Designing a minibinder against a putative tail fiber protein

The target is a putative tail fiber protein, possibly just one domain of it. The site is mostly beta strands, with a short helix and some loop residues alongside, and it mixes hydrophobic side chains with acidic ones.

Target sequence: MAFEQWGINSAGNNGSEGESGWYAFPVNFNSACFALFCGLRNTDTNNPTNYDSEVQPRNWTTTKFNVYKQNYGGNPWFGSFIWFAIGR

The binder has 86 residues and meets the site with its third and fourth helices and the loop between them.

Starting binder sequence: MELEEIAESLIKDVDELNKKEEFEEFLEKMASEFNEATDSESVQGAYKALRVIYGLFKKNPNGEKAFKSFAQQLKQFIRAVVEMNE

The predicted pose of the binder on its target:
């Protein structure tokens, strides 16, 4: 039976572009994770150190996932992100 | 129309999205078509979560760049709906 899960994780406070470490899913999927979605919470224009960054789904398994920290320039701050996953 | 055919059509439509107003209209269309094609609480829950993430992308000051990334996530969502009903 397919199910979804979601959470909030830290992407870190530095502007280094690249692959994140692994984040464990709160609940293991049994056979597959079909898709992972995420959005960076620190994209508020009121803080210019946050405005040129994003996190993107990168890799996922049945038990864990990571994201790509995308720097569009400036002084990015990744902070935290919301994610959502679907699988079975 | 079969769910896979609906999904293929929606994925092609994603490639035509260029402005946030177009994304809003597309999300409503997608939800309507999927709700008619499947009666799944998981799909409905996933759509609500996708709307939250869309809200974060709308606020991004690099909106055009961020919407390209969101478009790729939209395609993954559409494919996941098919997988959920396989």
């Amino acid at each position: 039976m397919a199910f979804e899960q979601w959470g909030i994780n830290s992407a870190g406070n530095n502007g280094s572009e690249g692959e994140s470490g692994w984040y464990a899913f709160p609940v293991n999927f049994n056979s597959a994770c079909f898709a992972l979605f995420c959005g960076l919470r620190n994209t508020d224009t009121n803080n210019p150190t946050n405005y040129d960054s994003e996190v993107q789904p990168r890799n996922w398994t049945t038990t864990k996932f990571n994201v790509y920290k995308q720097n569009y320039g400036g002084n990015p701050w990744f902070g935290s992100f919301i994610w959502f996953a679907i699988g079975r | 129309m079969e769910l896979e055919e609906i999904a293929e059509s929606l994925i092609k439509d994603v490639d035509e999205l260029n402005k946030k107003e177009e994304f809003e209209e597309f999300l409503e269309k997608m939800a309507s078509e999927f709700n008619e094609a499947t009666d799944s609480e998981s799909v409905q829950g996933a759509y609500k979560a996708l709307r939250v993430i869309y809200g974060l992308f709308k606020k991004n000051p690099n909106g055009e760049k961020a919407f390209k990334s969101f478009a790729q996530q939209l395609k993954q969502f559409i494919r996941a709906v098919v997988e959920m009903n396989e």

Every structure and outcome here comes from computation, and none has been measured in an experiment. Each design is made from the best design so far and compared with it.

The first design mutates binder alanine 66 to methionine. The alanine, on helix 4, only grazes target Glu54 and Tyr72. The variant is predicted to bind more tightly than the starting binder, and Met66 is kept. It packs against both residues, probably filling space that alanine leaves empty. Nearby, binder Lys65 gains a salt bridge to target Asp52.

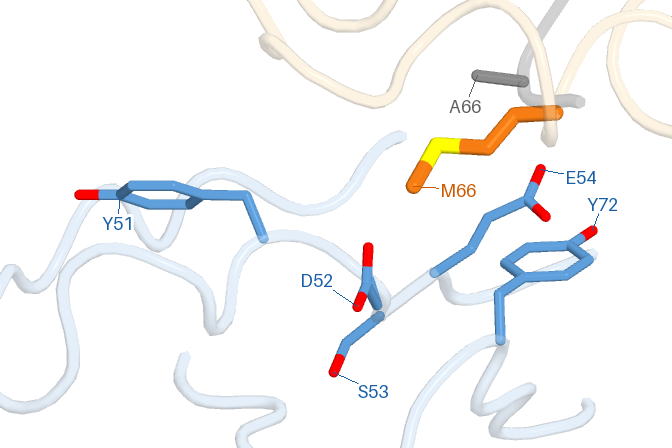
Alanine 66 to methionine near target Asp52, Glu54 and Tyr72, with the old side chain gray, the new one orange and target residues blue. In every panel, a dashed line is a polar contact in that particular model; only those that persist from model to model count as bonds in the text.

On helix 3, binder alanine 46, which rests against target Phe84 and Ile86, goes to lysine. With this mutation, predicted engagement is severely impaired, so Ala46 stays. The binder can no longer be placed with confidence, leaving no contacts to interpret. A long, charged side chain plausibly fits badly on this hydrophobic patch.

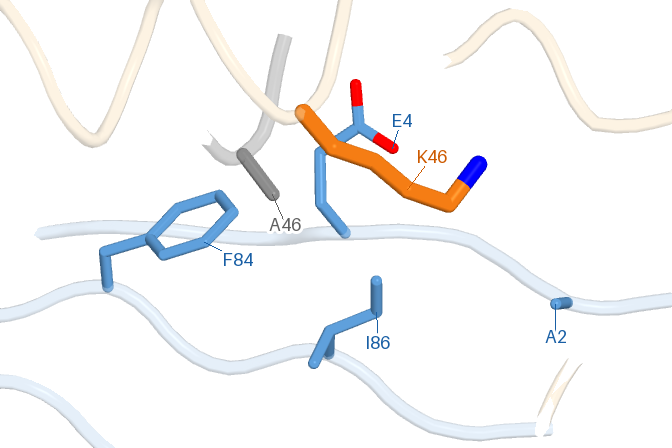
Alanine 46 to lysine, with target Phe84 and Ile86.

Binder phenylalanine 77, on helix 4 against target Phe37, goes to tryptophan. Binding is expected to weaken sharply, and Phe77 stays. Again the model finds no reliable arrangement of the complex, perhaps because the larger ring system has too little room.

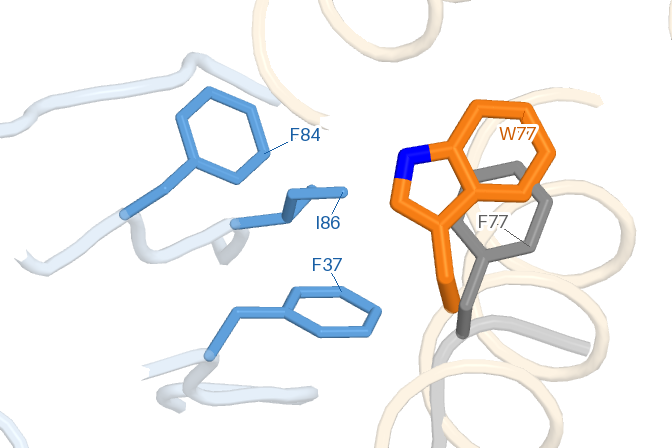
Phenylalanine 77 to tryptophan, with target Phe37, Phe84 and Ile86.

At the end of helix 4, binder methionine 84 goes to isoleucine. The methionine touches target Ala2, Phe34 and Ile86. The prediction is that this strengthens binding, and Ile84 is carried forward. It keeps those partners, and its backbone gains a hydrogen bond to target Arg88. A less flexible hydrophobic side chain may seat the helix end better.

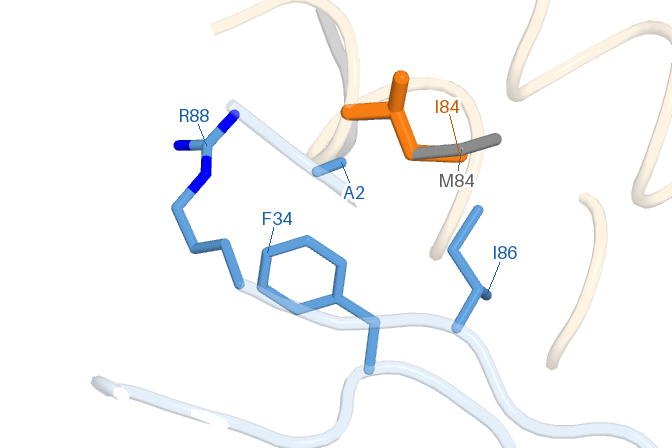
Methionine 84 to isoleucine, with target Ala2, Phe34, Ile86 and Arg88.

Binder glycine 45, on helix 3 and just within reach of target Glu4 and Phe84, goes to arginine. The modelled complex is tighter than that of the best design so far, so Arg45 is kept. It lies against target Glu4 and forms a salt bridge with it. The likely benefit is having a side chain that reaches this glutamate and is compatible with it.

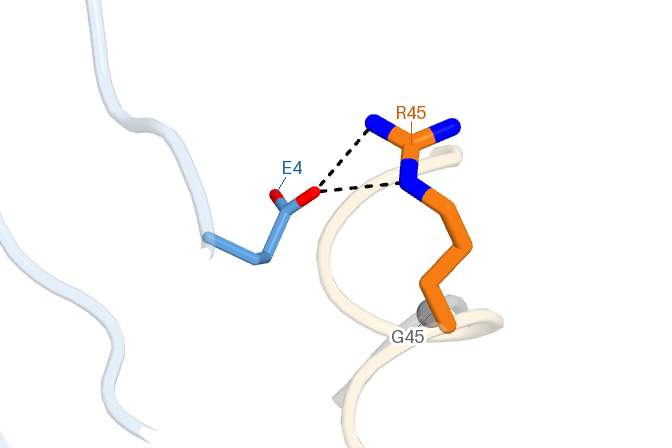
Glycine 45 to arginine, with target Glu4.

One turn earlier, binder serine 42, which hydrogen bonds to target Glu4, goes to alanine. Predicted engagement is roughly preserved, and Ser42 stays. The alanine loses the hydrogen bond and only brushes target Ile86, which suggests the bond contributes little.

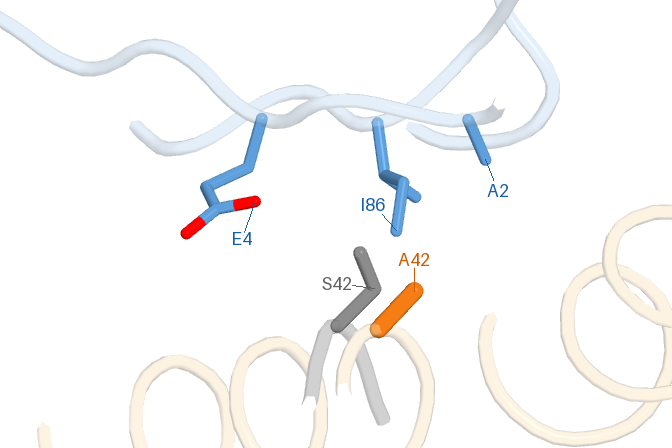
Serine 42 to alanine, with target Ala2, Glu4 and Ile86.

Binder phenylalanine 57, late in helix 3 and lying against target Glu54, goes to tyrosine. Binding is expected to strengthen, and Tyr57 is adopted. It hydrogen bonds to target Glu54, so the added hydroxyl probably gives the carboxylate a partner that a bare ring cannot. Binder Met66 also gains contact with target Asp52 and Ser53.

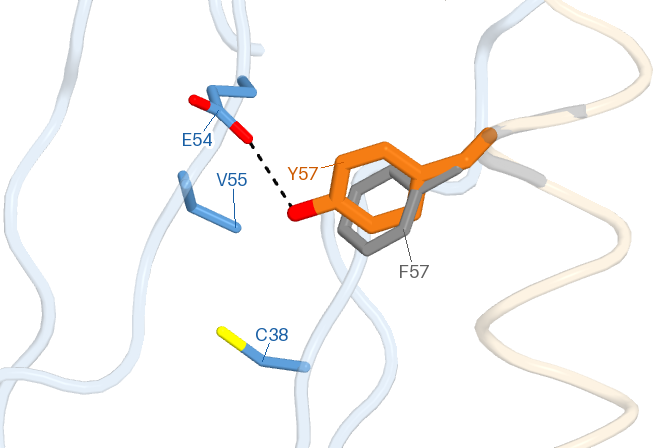
Phenylalanine 57 to tyrosine, with target Cys38, Glu54 and Val55.

In the middle of helix 3, binder leucine 50 goes to histidine. The leucine has only slight contact with target Phe37. The prediction is much weaker binding, so Leu50 stays. Both the histidine and binder Gln73 now pack against target Phe37, so the contacts do not explain the loss. One possibility is the cost of burying a polar ring.

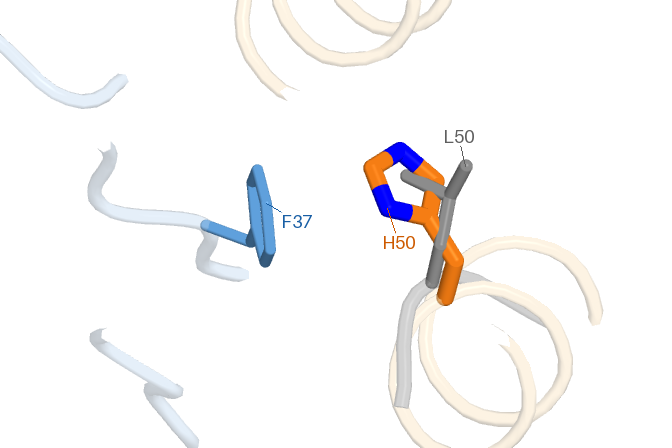
Leucine 50 to histidine, with target Phe37.

Binder serine 42, still hydrogen bonded to target Glu4, now goes to glutamate. This variant is computed to bind about as tightly as the best design so far and is not kept. The glutamate trades the hydrogen bond for contact with target Ala2, another sign of a tolerant position.

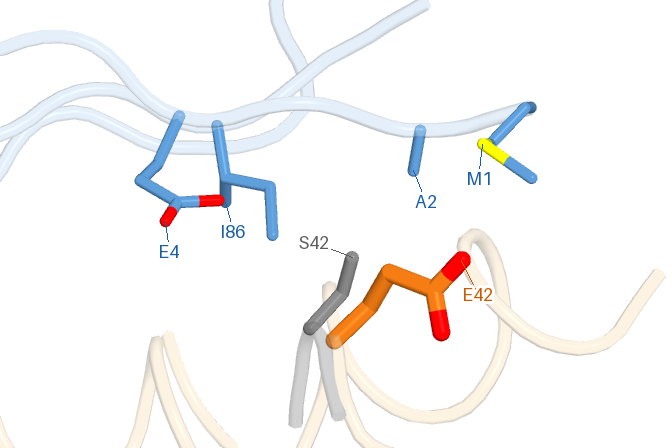
Serine 42 to glutamate, with target Met1, Ala2 and Glu4.

Near the end of helix 4, binder glutamate 83 goes to asparagine. The glutamate touches target Phe34, and its backbone hydrogen bonds to target Arg88. Engagement is predicted to be largely preserved, and Glu83 stays. Asparagine makes the same contacts, so the charge seems dispensable.

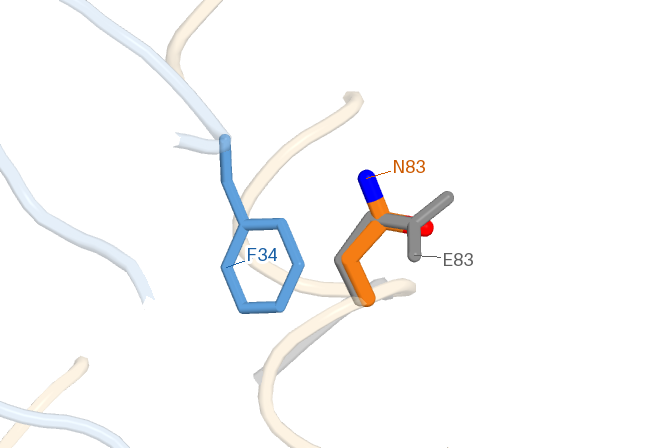
Glutamate 83 to asparagine, with target Phe34.

Binder leucine 56, on helix 3 and covering target Gly39 and Ile82, goes to alanine. Binding is expected to weaken greatly, so Leu56 stays. Alanine loses both contacts and only skims target Leu40. Because glycine has no side chain, the binder probably has to supply the bulk that fills this spot.

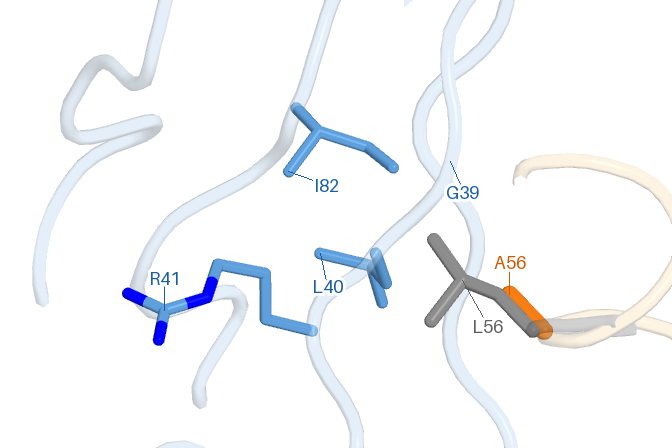
Leucine 56 to alanine, with target Gly39, Leu40 and Ile82.

Binder isoleucine 84, in contact with target Ala2, Phe34 and Ile86, goes to glutamate. The prediction is a large loss of binding, and Ile84 stays. The glutamate keeps target Ala2 and the backbone hydrogen bond to target Arg88, but loses the other two partners. That bond apparently cannot make up for missing hydrophobic packing.

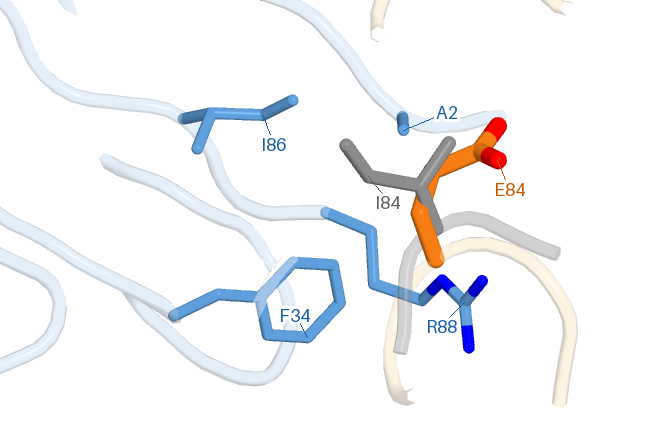
Isoleucine 84 to glutamate, with target Ala2, Phe34, Ile86 and Arg88.

In the middle of helix 4, binder glutamine 73 goes to isoleucine. The glutamine hydrogen bonds to the backbone of target Cys38 and touches target Pro57. The modelled complex is about as tight as before, so Gln73 stays. Isoleucine packs against target Phe37 and Pro57, and the added hydrophobic contact may offset the lost hydrogen bond.

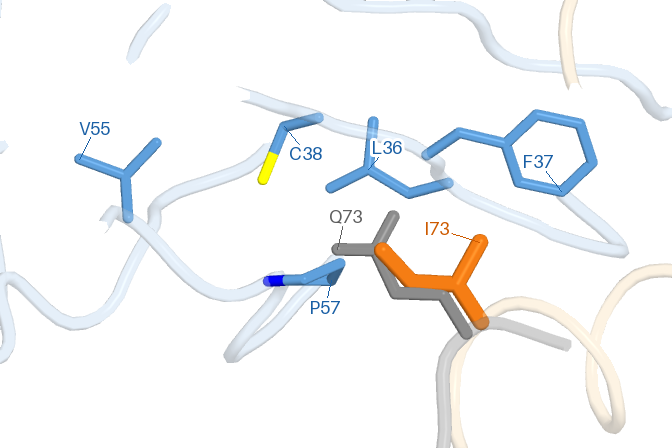
Glutamine 73 to isoleucine, with target Phe37, Cys38 and Pro57.

Binder lysine 59, which ends helix 3 and scarcely reaches target Thr43, goes to leucine. Predicted engagement is about the same, and Lys59 stays. The leucine makes no consistent contact with the target, so this position is probably peripheral.

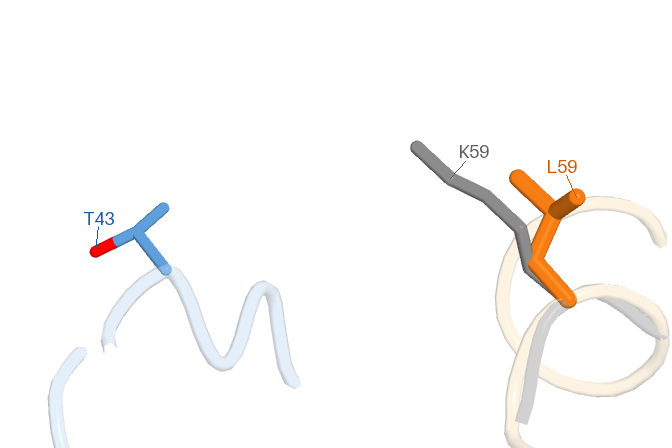
Lysine 59 to leucine, with target Thr43.

Binder arginine 45, the salt bridge partner of target Glu4, goes to tyrosine. Binding is expected to persist almost unchanged, and Arg45 stays. Tyrosine still lies against the glutamate, while packing along helix 3 shifts from target Ile82 toward target Phe84. This suggests that contact from a large side chain can serve without the salt bridge.

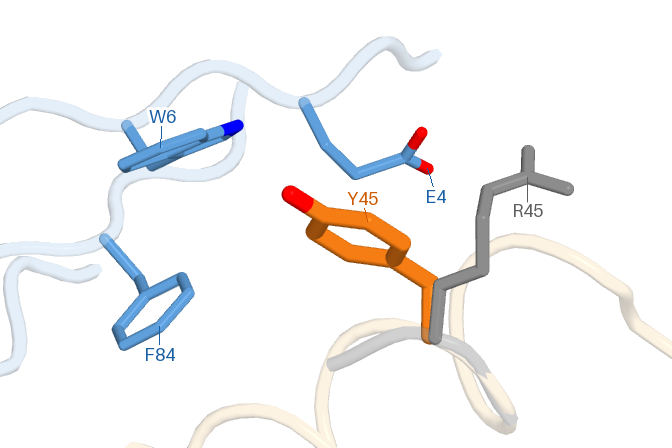
Arginine 45 to tyrosine, with target Glu4, Trp6 and Phe84.

Binder glutamine 73, beside target Cys38 and Pro57, now goes to tyrosine. The prediction is that this weakens binding badly, so Gln73 stays. Tyrosine keeps the hydrogen bond and packs against target Phe37, Cys38 and Pro57, so its own contacts do not explain the result. Its bulk may shift the binder, since binder Asn62, Ser69 and Gln76 lose interactions with target Tyr51, Gln56 and Trp60, respectively.

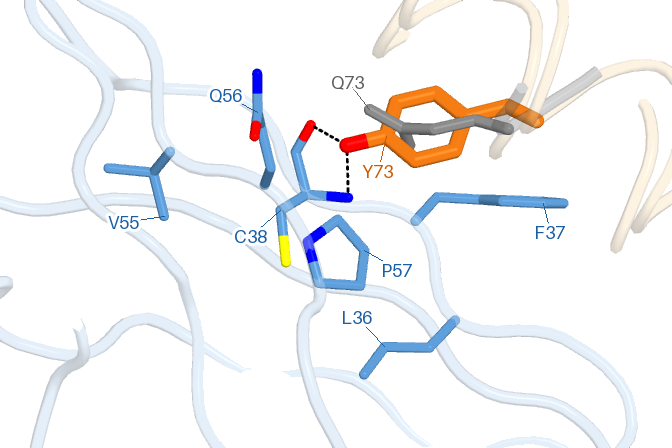
Glutamine 73 to tyrosine, with target Phe37, Cys38, Gln56 and Pro57.

The next design mutates binder arginine 45 to aspartate and serine 69 to aspartate. The arginine pairs with target Glu4, while the serine, on helix 4, hydrogen bonds to target Glu54 and touches target Gln56. The variant is predicted to bind far less tightly, and neither mutation is kept. Binder Asp45 sits close to target Glu4, and binder Asp69 close to target Glu54. Charge repulsion likely outweighs the hydrogen bonds Asp69 gains to target Gln56 and Tyr72, though the blame cannot be assigned to either mutation alone.

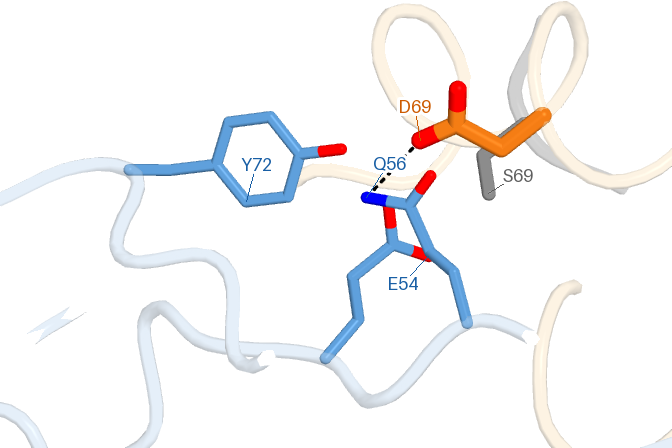
Serine 69 to aspartate, with target Glu54, Gln56 and Tyr72.

Another design mutates binder leucine 74 to methionine and glutamine 76 to threonine, both on helix 4. The leucine has no lasting target contact, and the glutamine touches target Trp60. With both mutations, predicted engagement is enhanced, and both are kept. Binder Thr76 packs against target Ala35, Phe37 and Trp60, while Met74 makes no consistent contact. The threonine may fit this hydrophobic patch better, but the methionine could help within the binder, so the credit belongs to the pair.

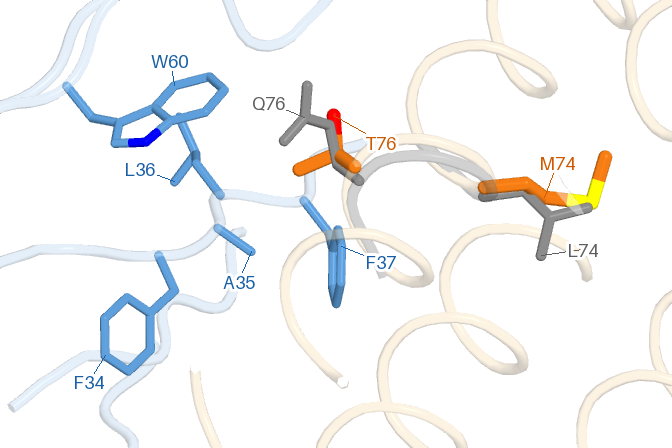
Glutamine 76 to threonine and leucine 74 to methionine, with target Ala35, Phe37 and Trp60.

That design is the best overall. It carries glycine 45 to arginine, phenylalanine 57 to tyrosine, alanine 66 to methionine, leucine 74 to methionine, glutamine 76 to threonine and methionine 84 to isoleucine. It is predicted to bind far better than the start, with a confidently modelled interface.

Final binder sequence: MELEEIAESLIKDVDELNKKEEFEEFLEKMASEFNEATDSESVQRAYKALRVIYGLYKKNPNGEKMFKSFAQQMKTFIRAVVEINE

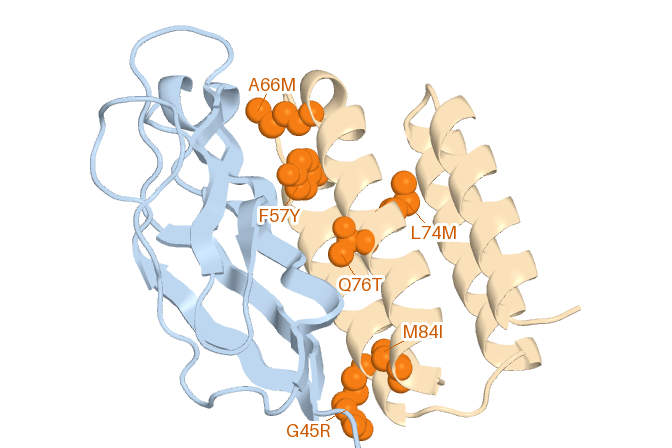
The whole final complex, with the target pale blue, the binder pale orange and the side chains that differ from the start as orange spheres.

For this target, the predictions favor hydrophobic side chains of well-matched size along the strands. That means a small binder Ala46 on target Phe84, Leu56 over target Gly39 and Ile82, Leu50 and Phe77 at target Phe37, and Ile84 on target Phe34 and Ile86. They also favor binder Met66 reaching target Glu54 and Tyr72, and Thr76, tested only together with Met74, beside target Ala35, Phe37 and Trp60. At the acidic residues, they favor hydrogen bond donors such as binder Tyr57 and Ser69 for target Glu54, and arginine or tyrosine at binder position 45 for target Glu4.

Binder positions 42, 59 and 83 tolerate the mutations tried, and position 73 accepts glutamine or isoleucine. The predictions argue against charged or polar replacements at binder positions 46, 50 and 84, shrinking position 56, adding bulky rings at 73 or enlarging the ring at 77, and placing aspartates at both 45 and 69, where they face the target's glutamates.